A nanobody against a BamE domain protein from Nevskia

A lysine, set in a strand just past a cluster of leucines, is the landmark of this site on a Nevskia protein containing an outer membrane protein assembly factor BamE domain. Every structure and binding outcome here comes from computation, with nothing measured.

The target sequence is MNAFRAVTLAGVFALAACSSKVTPENYDKIGPGMSRAEVHAILGKPDDVNAEDIGGLLSLSKERWHAGKKVLTVTYGNDSVALKSFETESDTPK

The starting nanobody is QVQLAESGGGLVQAGGSLRLSCAASGRQEQVVFIGWFRQAPGKERDFVAGIFWLFEIMYYADSVKGRFTITRDNYKNTLYLQMDSLKPEDTAVYYCKGFVWKDDAEGFPFVWGQGTLVTVSS

Modelled complex:
């Protein structure tokens, strides 16, 4: 009883499961003032997180989720959604 | 590119008022947040007041609350800083800073304006 090929089957399930949450439908559910926790409940864990503190008063943070060549980006002021986008990722560094 | 231009600085007596303007041009639709910062001689740039452009969520440093007010003119793409009850400690070069949104940028790309000097004499 040798199940070496059965071990690789788990990788296939993981790939299929990872593609389902970053969709136009879920993007449309993200609204202004929504908390980070609420966004994560819709989109799952972000792929990238960046934050910048401004004078101890305001934290800007940006979270990104990749869906193929498209990237869904949510920008927060403190814990509130301030902007969102769902665009094709640029190859040009800026 | 987004470009920012400040105006309205000058010399004023303590207790007086000034209004600064920060006009955004170019690709201003990419601006997430515009804020006023100030730099007194020998000090770092400190946050004064700012706004998340789309939703008008406003923030003020404690040192200026009740004295300074920001307002937005979305038609002119201009942020105003109304400075009332000015004190000598408000003397600084005032800059506007725009944090811009880009899909593929790490961190928060930004632009500074050139600055406008405010001098408050005692």
């Amino acid at each position: 009883m040798n199940a070496f090929r059965a071990v690789t089957l788990a990788g296939v399930f993981a790939l299929a499961a990872c593609s389902s949450k970053v969709t136009p439908e879920n993007y449309d559910k993200i609204g202004p003032g929504m908390s980070r926790a609420e966004v994560h409940a819709i989109l799952g864990k972000p792929d990238d997180v960046n934050a910048e503190d401004i004078g101890g008063l305001l934290s800007l943070s940006k979270e990104r989720w990749h869906a193929g060549k498209k990237v869904l980006t949510v920008t927060y002021g403190n814990d509130s959604v301030a902007l969102k986008s769902f665009e094709t990722e640029s190859d040009t560094p800026k | 590119q987004v470009q920012l231009a400040e105006s309205g600085g000058g010399l004023v007596q303590a207790g007086g008022s000034l209004r600064l303007s920060c006009a955004a041009s170019g690709r201003q639709e990419q601006v997430v947040f515009i804020g006023w910062f100030r730099q007194a001689p020998g000090k770092e740039r400190d946050f004064v007041a700012g706004i998340f452009w789309l939703f008008e969520i406003m923030y003020y440093a404690d040192s200026v609350k009740g004295r300074f007010t920001i307002t937005r003119d979305n038609y002119k793409n201009t942020l105003y800083l109304q400075m009332d009850s000015l004190k000598p400690e408000d003397t600084a070069v005032y800059y506007c800073k725009g944090f811009v949104w880009k899909d593929d940028a790490e961190g928060f790309p930004f632009v500074w304006g050139q600055g406008t000097l405010v001098t408050v004499s005692s």

Numbering runs sequentially along each chain and follows no antibody scheme. Swaps are always in the nanobody, and each variant is built on and compared with the incumbent, the best design so far.

F52Y + K97Y is predicted to be harmful. In CDR2, Phe52 lies against the target's Leu58, Leu60, Gly77 and Ala82, while Lys97 of CDR3 grazes the target's Glu52. The variant cannot be placed reliably on the target, so neither tyrosine can be singled out.

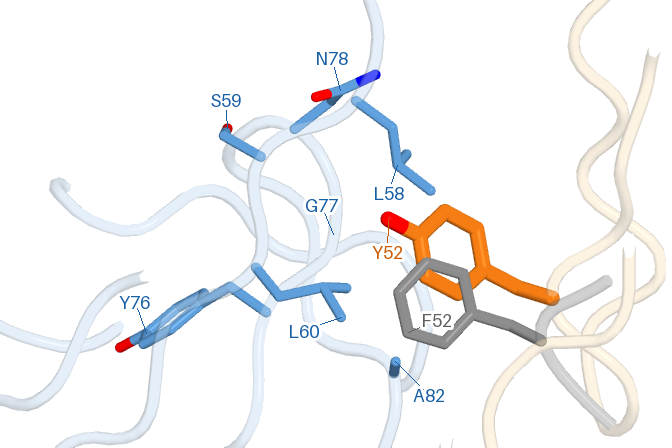
F52Y near target Leu58, Leu60 and Ala82, with the old side chain gray, the new one orange and target residues blue. Dashes in these pictures mark polar contacts in a single prediction; the discussion ignores those that don't recur across predictions.

V32P + F55Y leaves predicted affinity about the same. Proline in CDR1 keeps the valine's contact with target Leu83, and tyrosine in CDR2 covers target Pro32 and Ala82 as phenylalanine does. The starting design stays.

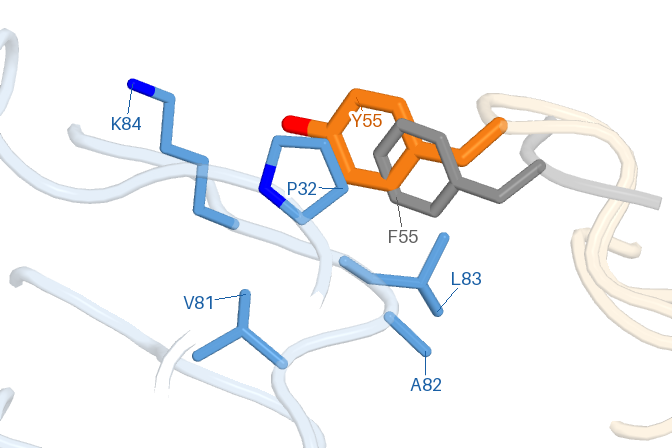
F55Y near target Pro32 and Ala82.

F55L + W101A is expected to enhance affinity and becomes the incumbent. Leu55 adds target Val81 to Pro32 and Ala82, perhaps because a branched side chain fits this nonpolar patch more closely. In CDR3, alanine gives up most of the tryptophan's contact with target Thr73 and Leu83. Either swap could be responsible.

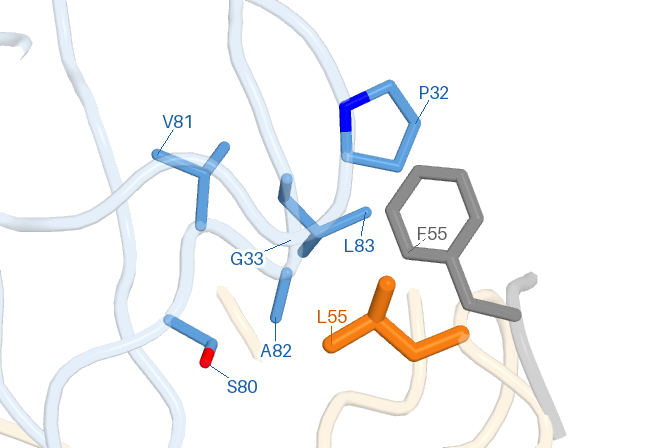
F55L near target Pro32, Val81 and Ala82.

L54N + F108L is predicted to be harmless, but is not kept. Asn54 in CDR2 only brushes target Ala82 and Leu83. In CDR3, Leu108 retains the ring's contacts with target Glu52, Leu60 and Ser61, trading Lys62 for Asn50 and Ala51.

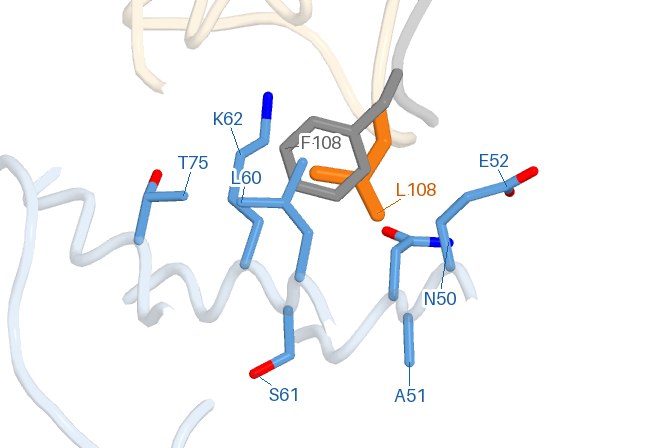
F108L near target Asn50, Glu52, Leu60 and Lys62.

Q30M + F52Q ties by the score, leaving the incumbent in place. Position 30 in CDR1 skims target Leu83 with either side chain, and position 52 shifts from target Gly77 to Leu58. An aromatic ring seems dispensable there.

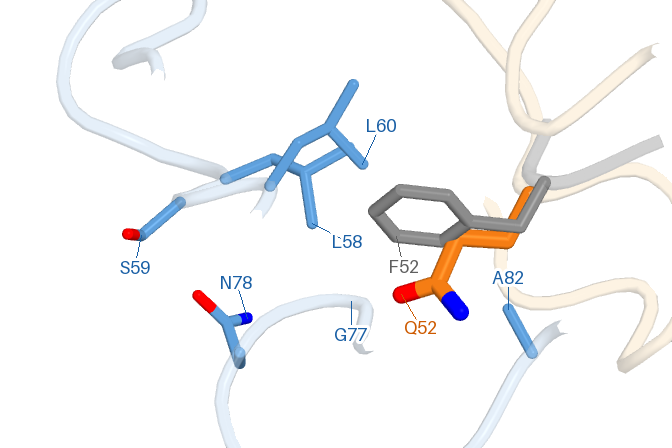
F52Q near target Leu58 and Gly77.

With L55G, predicted affinity decreases. Glycine has no side chain to cover target Pro32, Val81 and Ala82, and it makes no lasting contact. This lone swap suggests that filling the patch matters, although added backbone flexibility may also cost something.

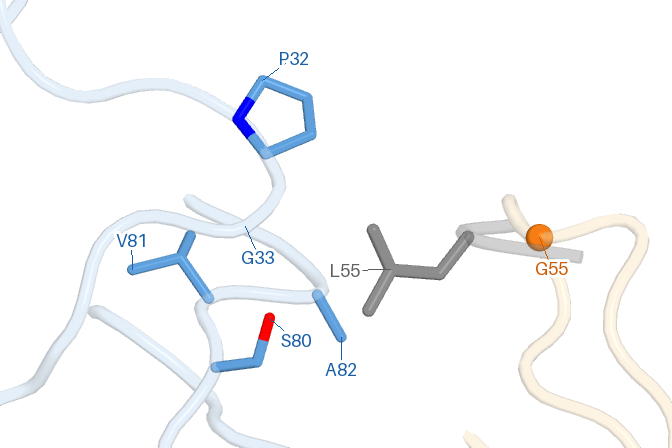
L55G near target Pro32, Val81 and Ala82.

L55D + A101V is inferior by the score. Of the leucine's three partners, aspartate keeps only target Ala82, and Val101 makes just glancing contact with target Lys62 and Thr75. A carboxylate on a nonpolar patch is a plausible cause, though it is not tested alone.

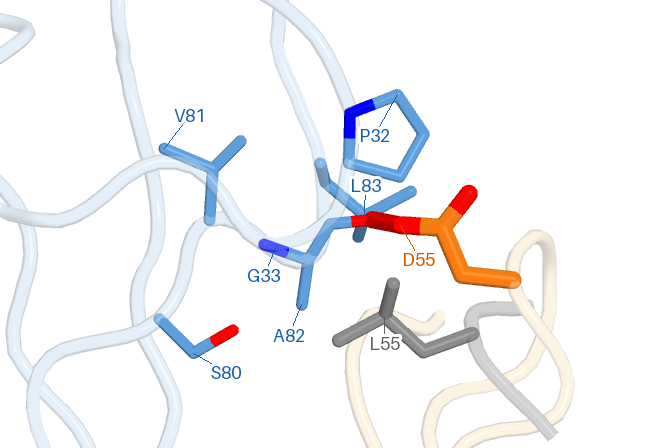
L55D near target Pro32, Val81 and Ala82.

L55F + A105G + E106Q is expected to reduce affinity. The ring sits on target Pro32 and Gly33, leaving Val81 and Ala82, and two nanobody contacts with target Leu83 disappear. In CDR3, Gly105 keeps the backbone hydrogen bond to target Lys62 and Gln106 gains a bond to target Asn50, evidently without compensating.

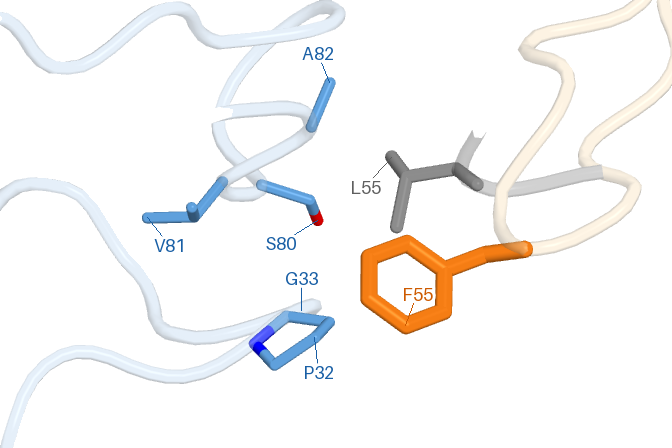
L55F near target Pro32, Gly33 and Ala82.

D103P is predicted to be helpful and is carried forward. Asp103 in CDR3 sits close to the target's Glu87, where like charges repel. Proline removes that charge and rests on target Thr73 and Ser85, while the nanobody backbone at 103 and 105 gains hydrogen bonds to target Arg64. Relief of repulsion and a stiffer loop probably both contribute.

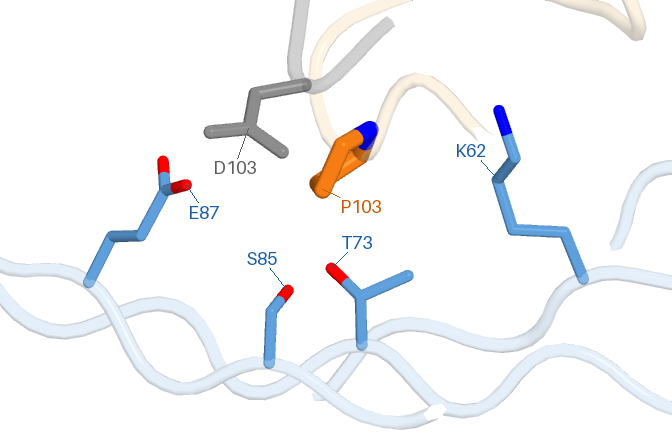
D103P near target Thr73, Ser85 and Glu87.

E106I makes no real difference to the score and is set aside. The backbone hydrogen bond to target Asn50 fades to a light touch, suggesting that it contributes little.

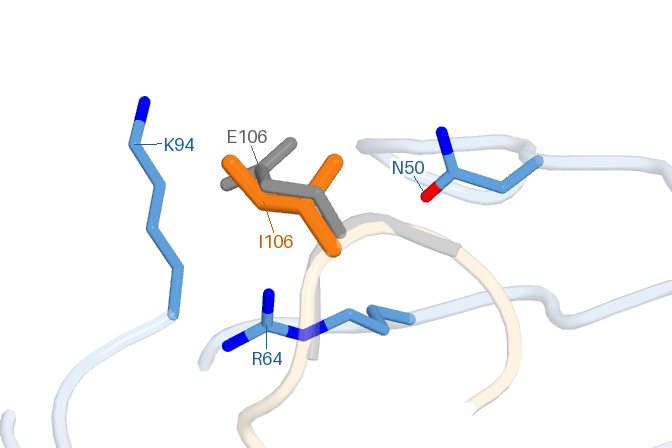
E106I near target Asn50, Arg64 and Lys94.

L55H + Y59N + F99H + A105Q is predicted to be harmful. His55 bonds to the backbone of target Ser80 but leaves Pro32 and Val81. Asn59 in CDR2 stays on target Leu58, exchanging a hydrogen bond to Asn78 for one to the Gly56 backbone. His99 in CDR3 keeps target Ile54 and Leu60 but loses Glu52, and Gln105 preserves its backbone bonds. Making three hydrophobic contact residues more polar may cost more than the new bonds return.

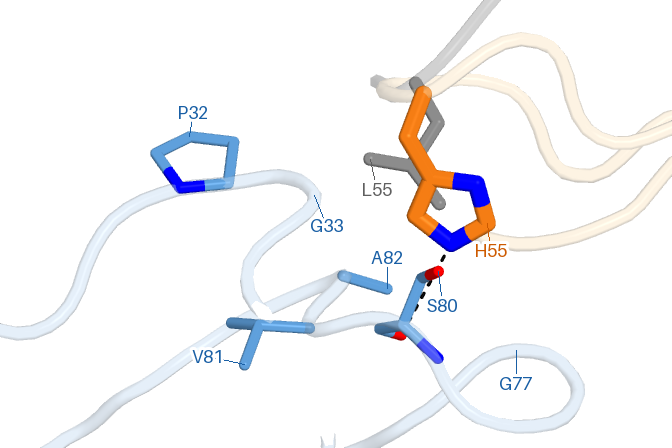
L55H near target Pro32, Ser80 and Ala82.

With K102E, predicted affinity decreases sharply. Either residue at this CDR3 position bonds to target Lys62 through its backbone. Elsewhere, nanobody Leu55 loses target Val81 and nanobody Tyr59 loses its bond to target Asn78, but the contacts do not readily explain so large a fall.

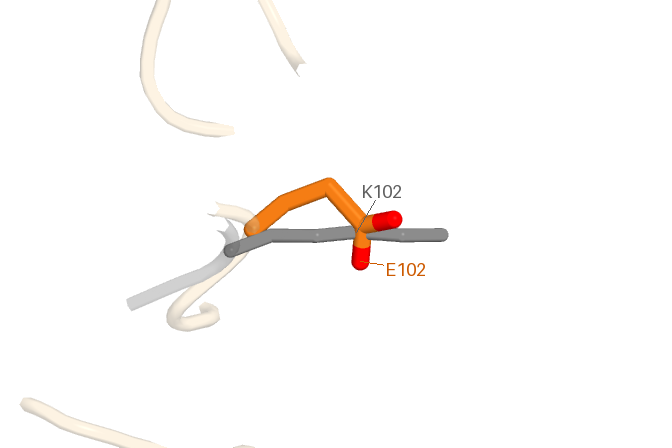
K102E, with no target residue near enough to be drawn.

F52V + W53I + F99Y + E106I is superior by the score and becomes the incumbent. Val52 keeps only target Leu58, and position 53 in CDR2 has no stable contact before or after. Tyr99 preserves the ring's contacts with target Glu52, Ile54 and Leu60 and adds a hydrogen bond to Glu52. Ile106 reaches target Lys94. Since E106I alone was neutral, the gain probably involves the other swaps.

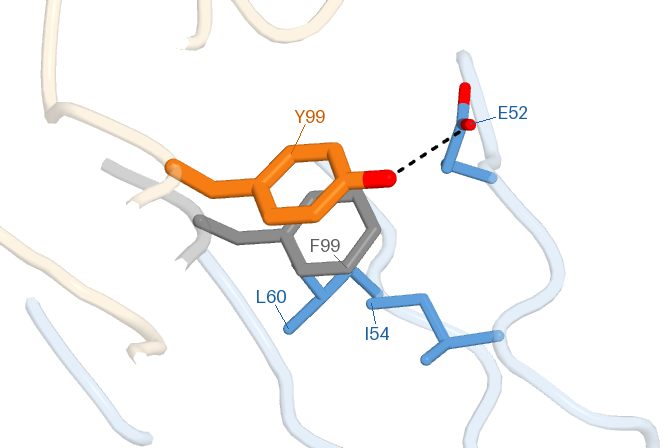
F99Y near target Glu52, Ile54 and Leu60.

Y99D + A105V is expected to reduce affinity. Aspartate loses target Ile54 and puts a negative charge beside target Glu52, whereas Val105 keeps the backbone bond to target Lys62. Repulsion and lost nonpolar contact are likely causes, despite a new salt bridge from nanobody Lys97 to that glutamate.

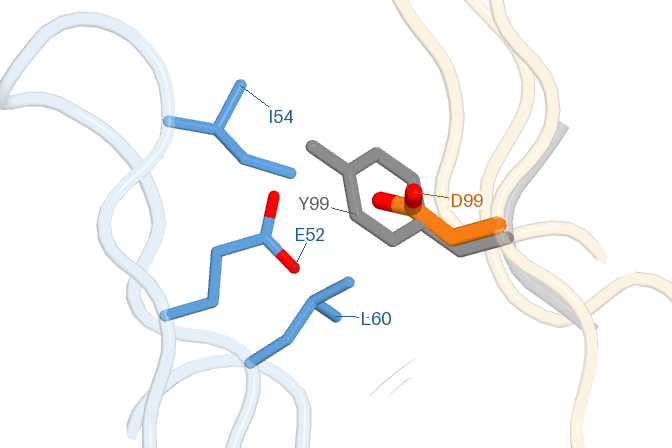
Y99D near target Glu52, Ile54 and Leu60.

Y99I is predicted to be harmless, and the incumbent keeps its tyrosine. Isoleucine gives up target Glu52 but still covers Ile54 and Leu60. Hydrophobic contact therefore seems to matter more here than the ring or its hydrogen bond.

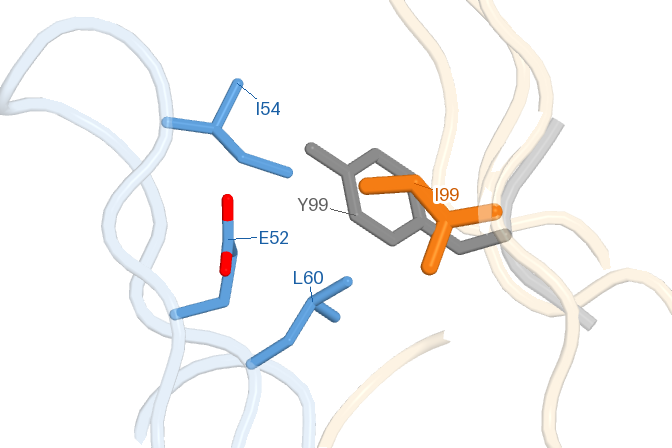
Y99I near target Glu52, Ile54 and Leu60.

With Q30Y + L54A + K102E, predicted affinity increases, and all three swaps are adopted. Tyr30 stays on target Leu83 and adds a hydrogen bond to Glu87, while Ala54 settles against target Ala82. Glu102 now forms a salt bridge with target Lys94. K102E alone scored far worse in an earlier incumbent, so either its effect depends on its surroundings or its companions outweigh it.

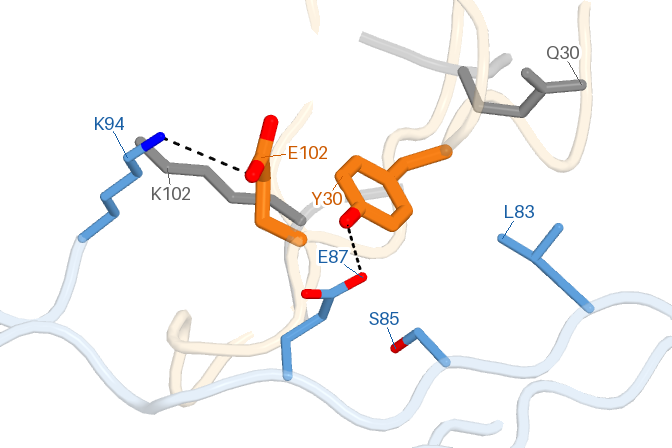
Q30Y and K102E with target Leu83, Glu87 and Lys94.

D104L is neutral by the score and is not retained. Asp104 in CDR3 lies against target Glu89. Leucine adds target Val71 and Glu87 and a backbone bond to Arg64, but nanobody Tyr30 and Phe108 each lose a contact, which may offset the gains.

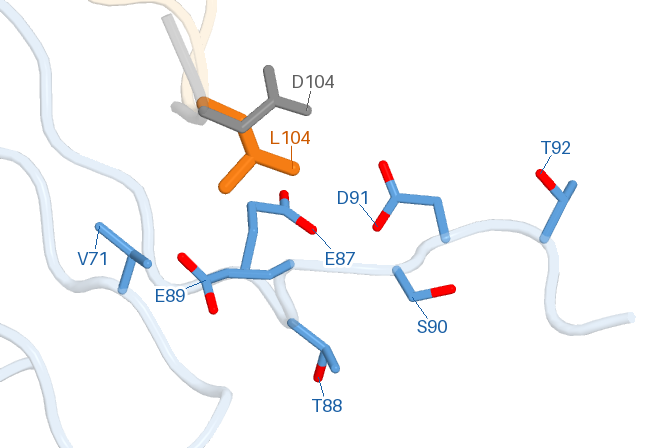
D104L near target Val71, Glu87 and Glu89.

Y30N + L55F + Y59L + A105M is predicted to be very harmful. Asn30 loses the bond to target Glu87 and most contact with Leu83. Leu59 still covers target Leu57 and Leu58 but cannot bond to Asn78. Phe55 adds target Val81 to Ser80 and Ala82, and Met105 keeps its backbone bond. Losing both tyrosines may explain the drop, though no swap is isolated.

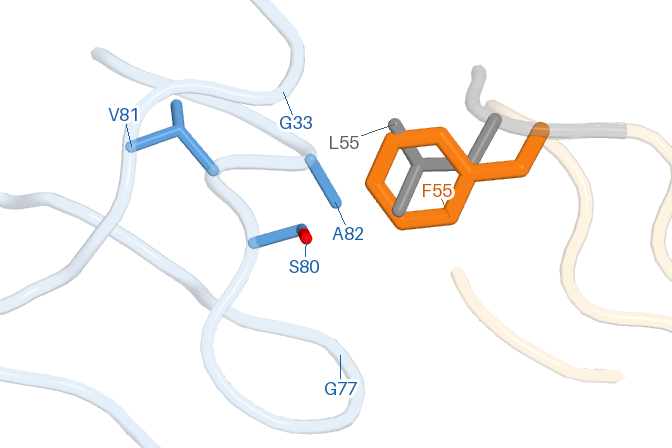
L55F near target Ser80, Val81 and Ala82.

P109D + F110H is expected to enhance affinity and is adopted. Neither original CDR3 residue holds a lasting contact with the target. Asp109 forms a salt bridge with target Lys94, and His110 hydrogen bonds to target Glu52. Each gives a charged target residue a suitable partner, which plausibly explains their joint benefit.

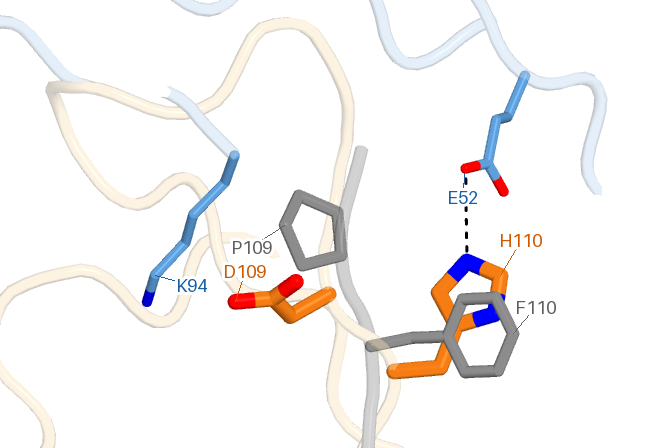
P109D and F110H with target Glu52 and Lys94.

This variant is the best overall, with a confidently modelled interface and a far better score than the start. It carries Q30Y + F52V + W53I + L54A + F55L + F99Y + W101A + K102E + D103P + E106I + P109D + F110H.

Its sequence is QVQLAESGGGLVQAGGSLRLSCAASGRQEYVVFIGWFRQAPGKERDFVAGIVIALEIMYYADSVKGRFTITRDNYKNTLYLQMDSLKPEDTAVYYCKGYVAEPDAIGFDHVWGQGTLVTVSS

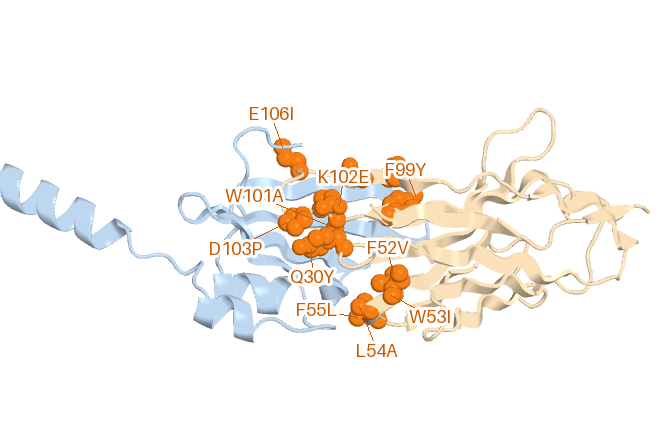
The final complex, with the target pale blue, the nanobody pale orange and side chains that differ from the start as orange spheres.

The predictions favor hydrophobic cover for the target's Ile54, Leu57, Leu58 and Leu60, supplied by nanobody Phe33, Phe47, Val52, Tyr59, Tyr99 and Phe108. Position 99 accepts tyrosine or isoleucine, and leucine is the best-supported choice at 55, against target Pro32 and Ala82. Target Lys62 is held by the CDR3 backbone at 102, 105 and 107, with proline favored at 103.

Around this core, the predictions favor complementary polar partners: an acid at 109 for target Lys94 and histidine at 110 for target Glu52, tested only together. Tyrosines at 30 and 59, on target Leu83 and Leu58, also appear worth keeping. They disfavor glycine at 55 and an acid at 103 beside target Glu87. On the less direct evidence of combined swaps, polar residues at 55 and an acid at 99 beside target Glu52 are also best avoided.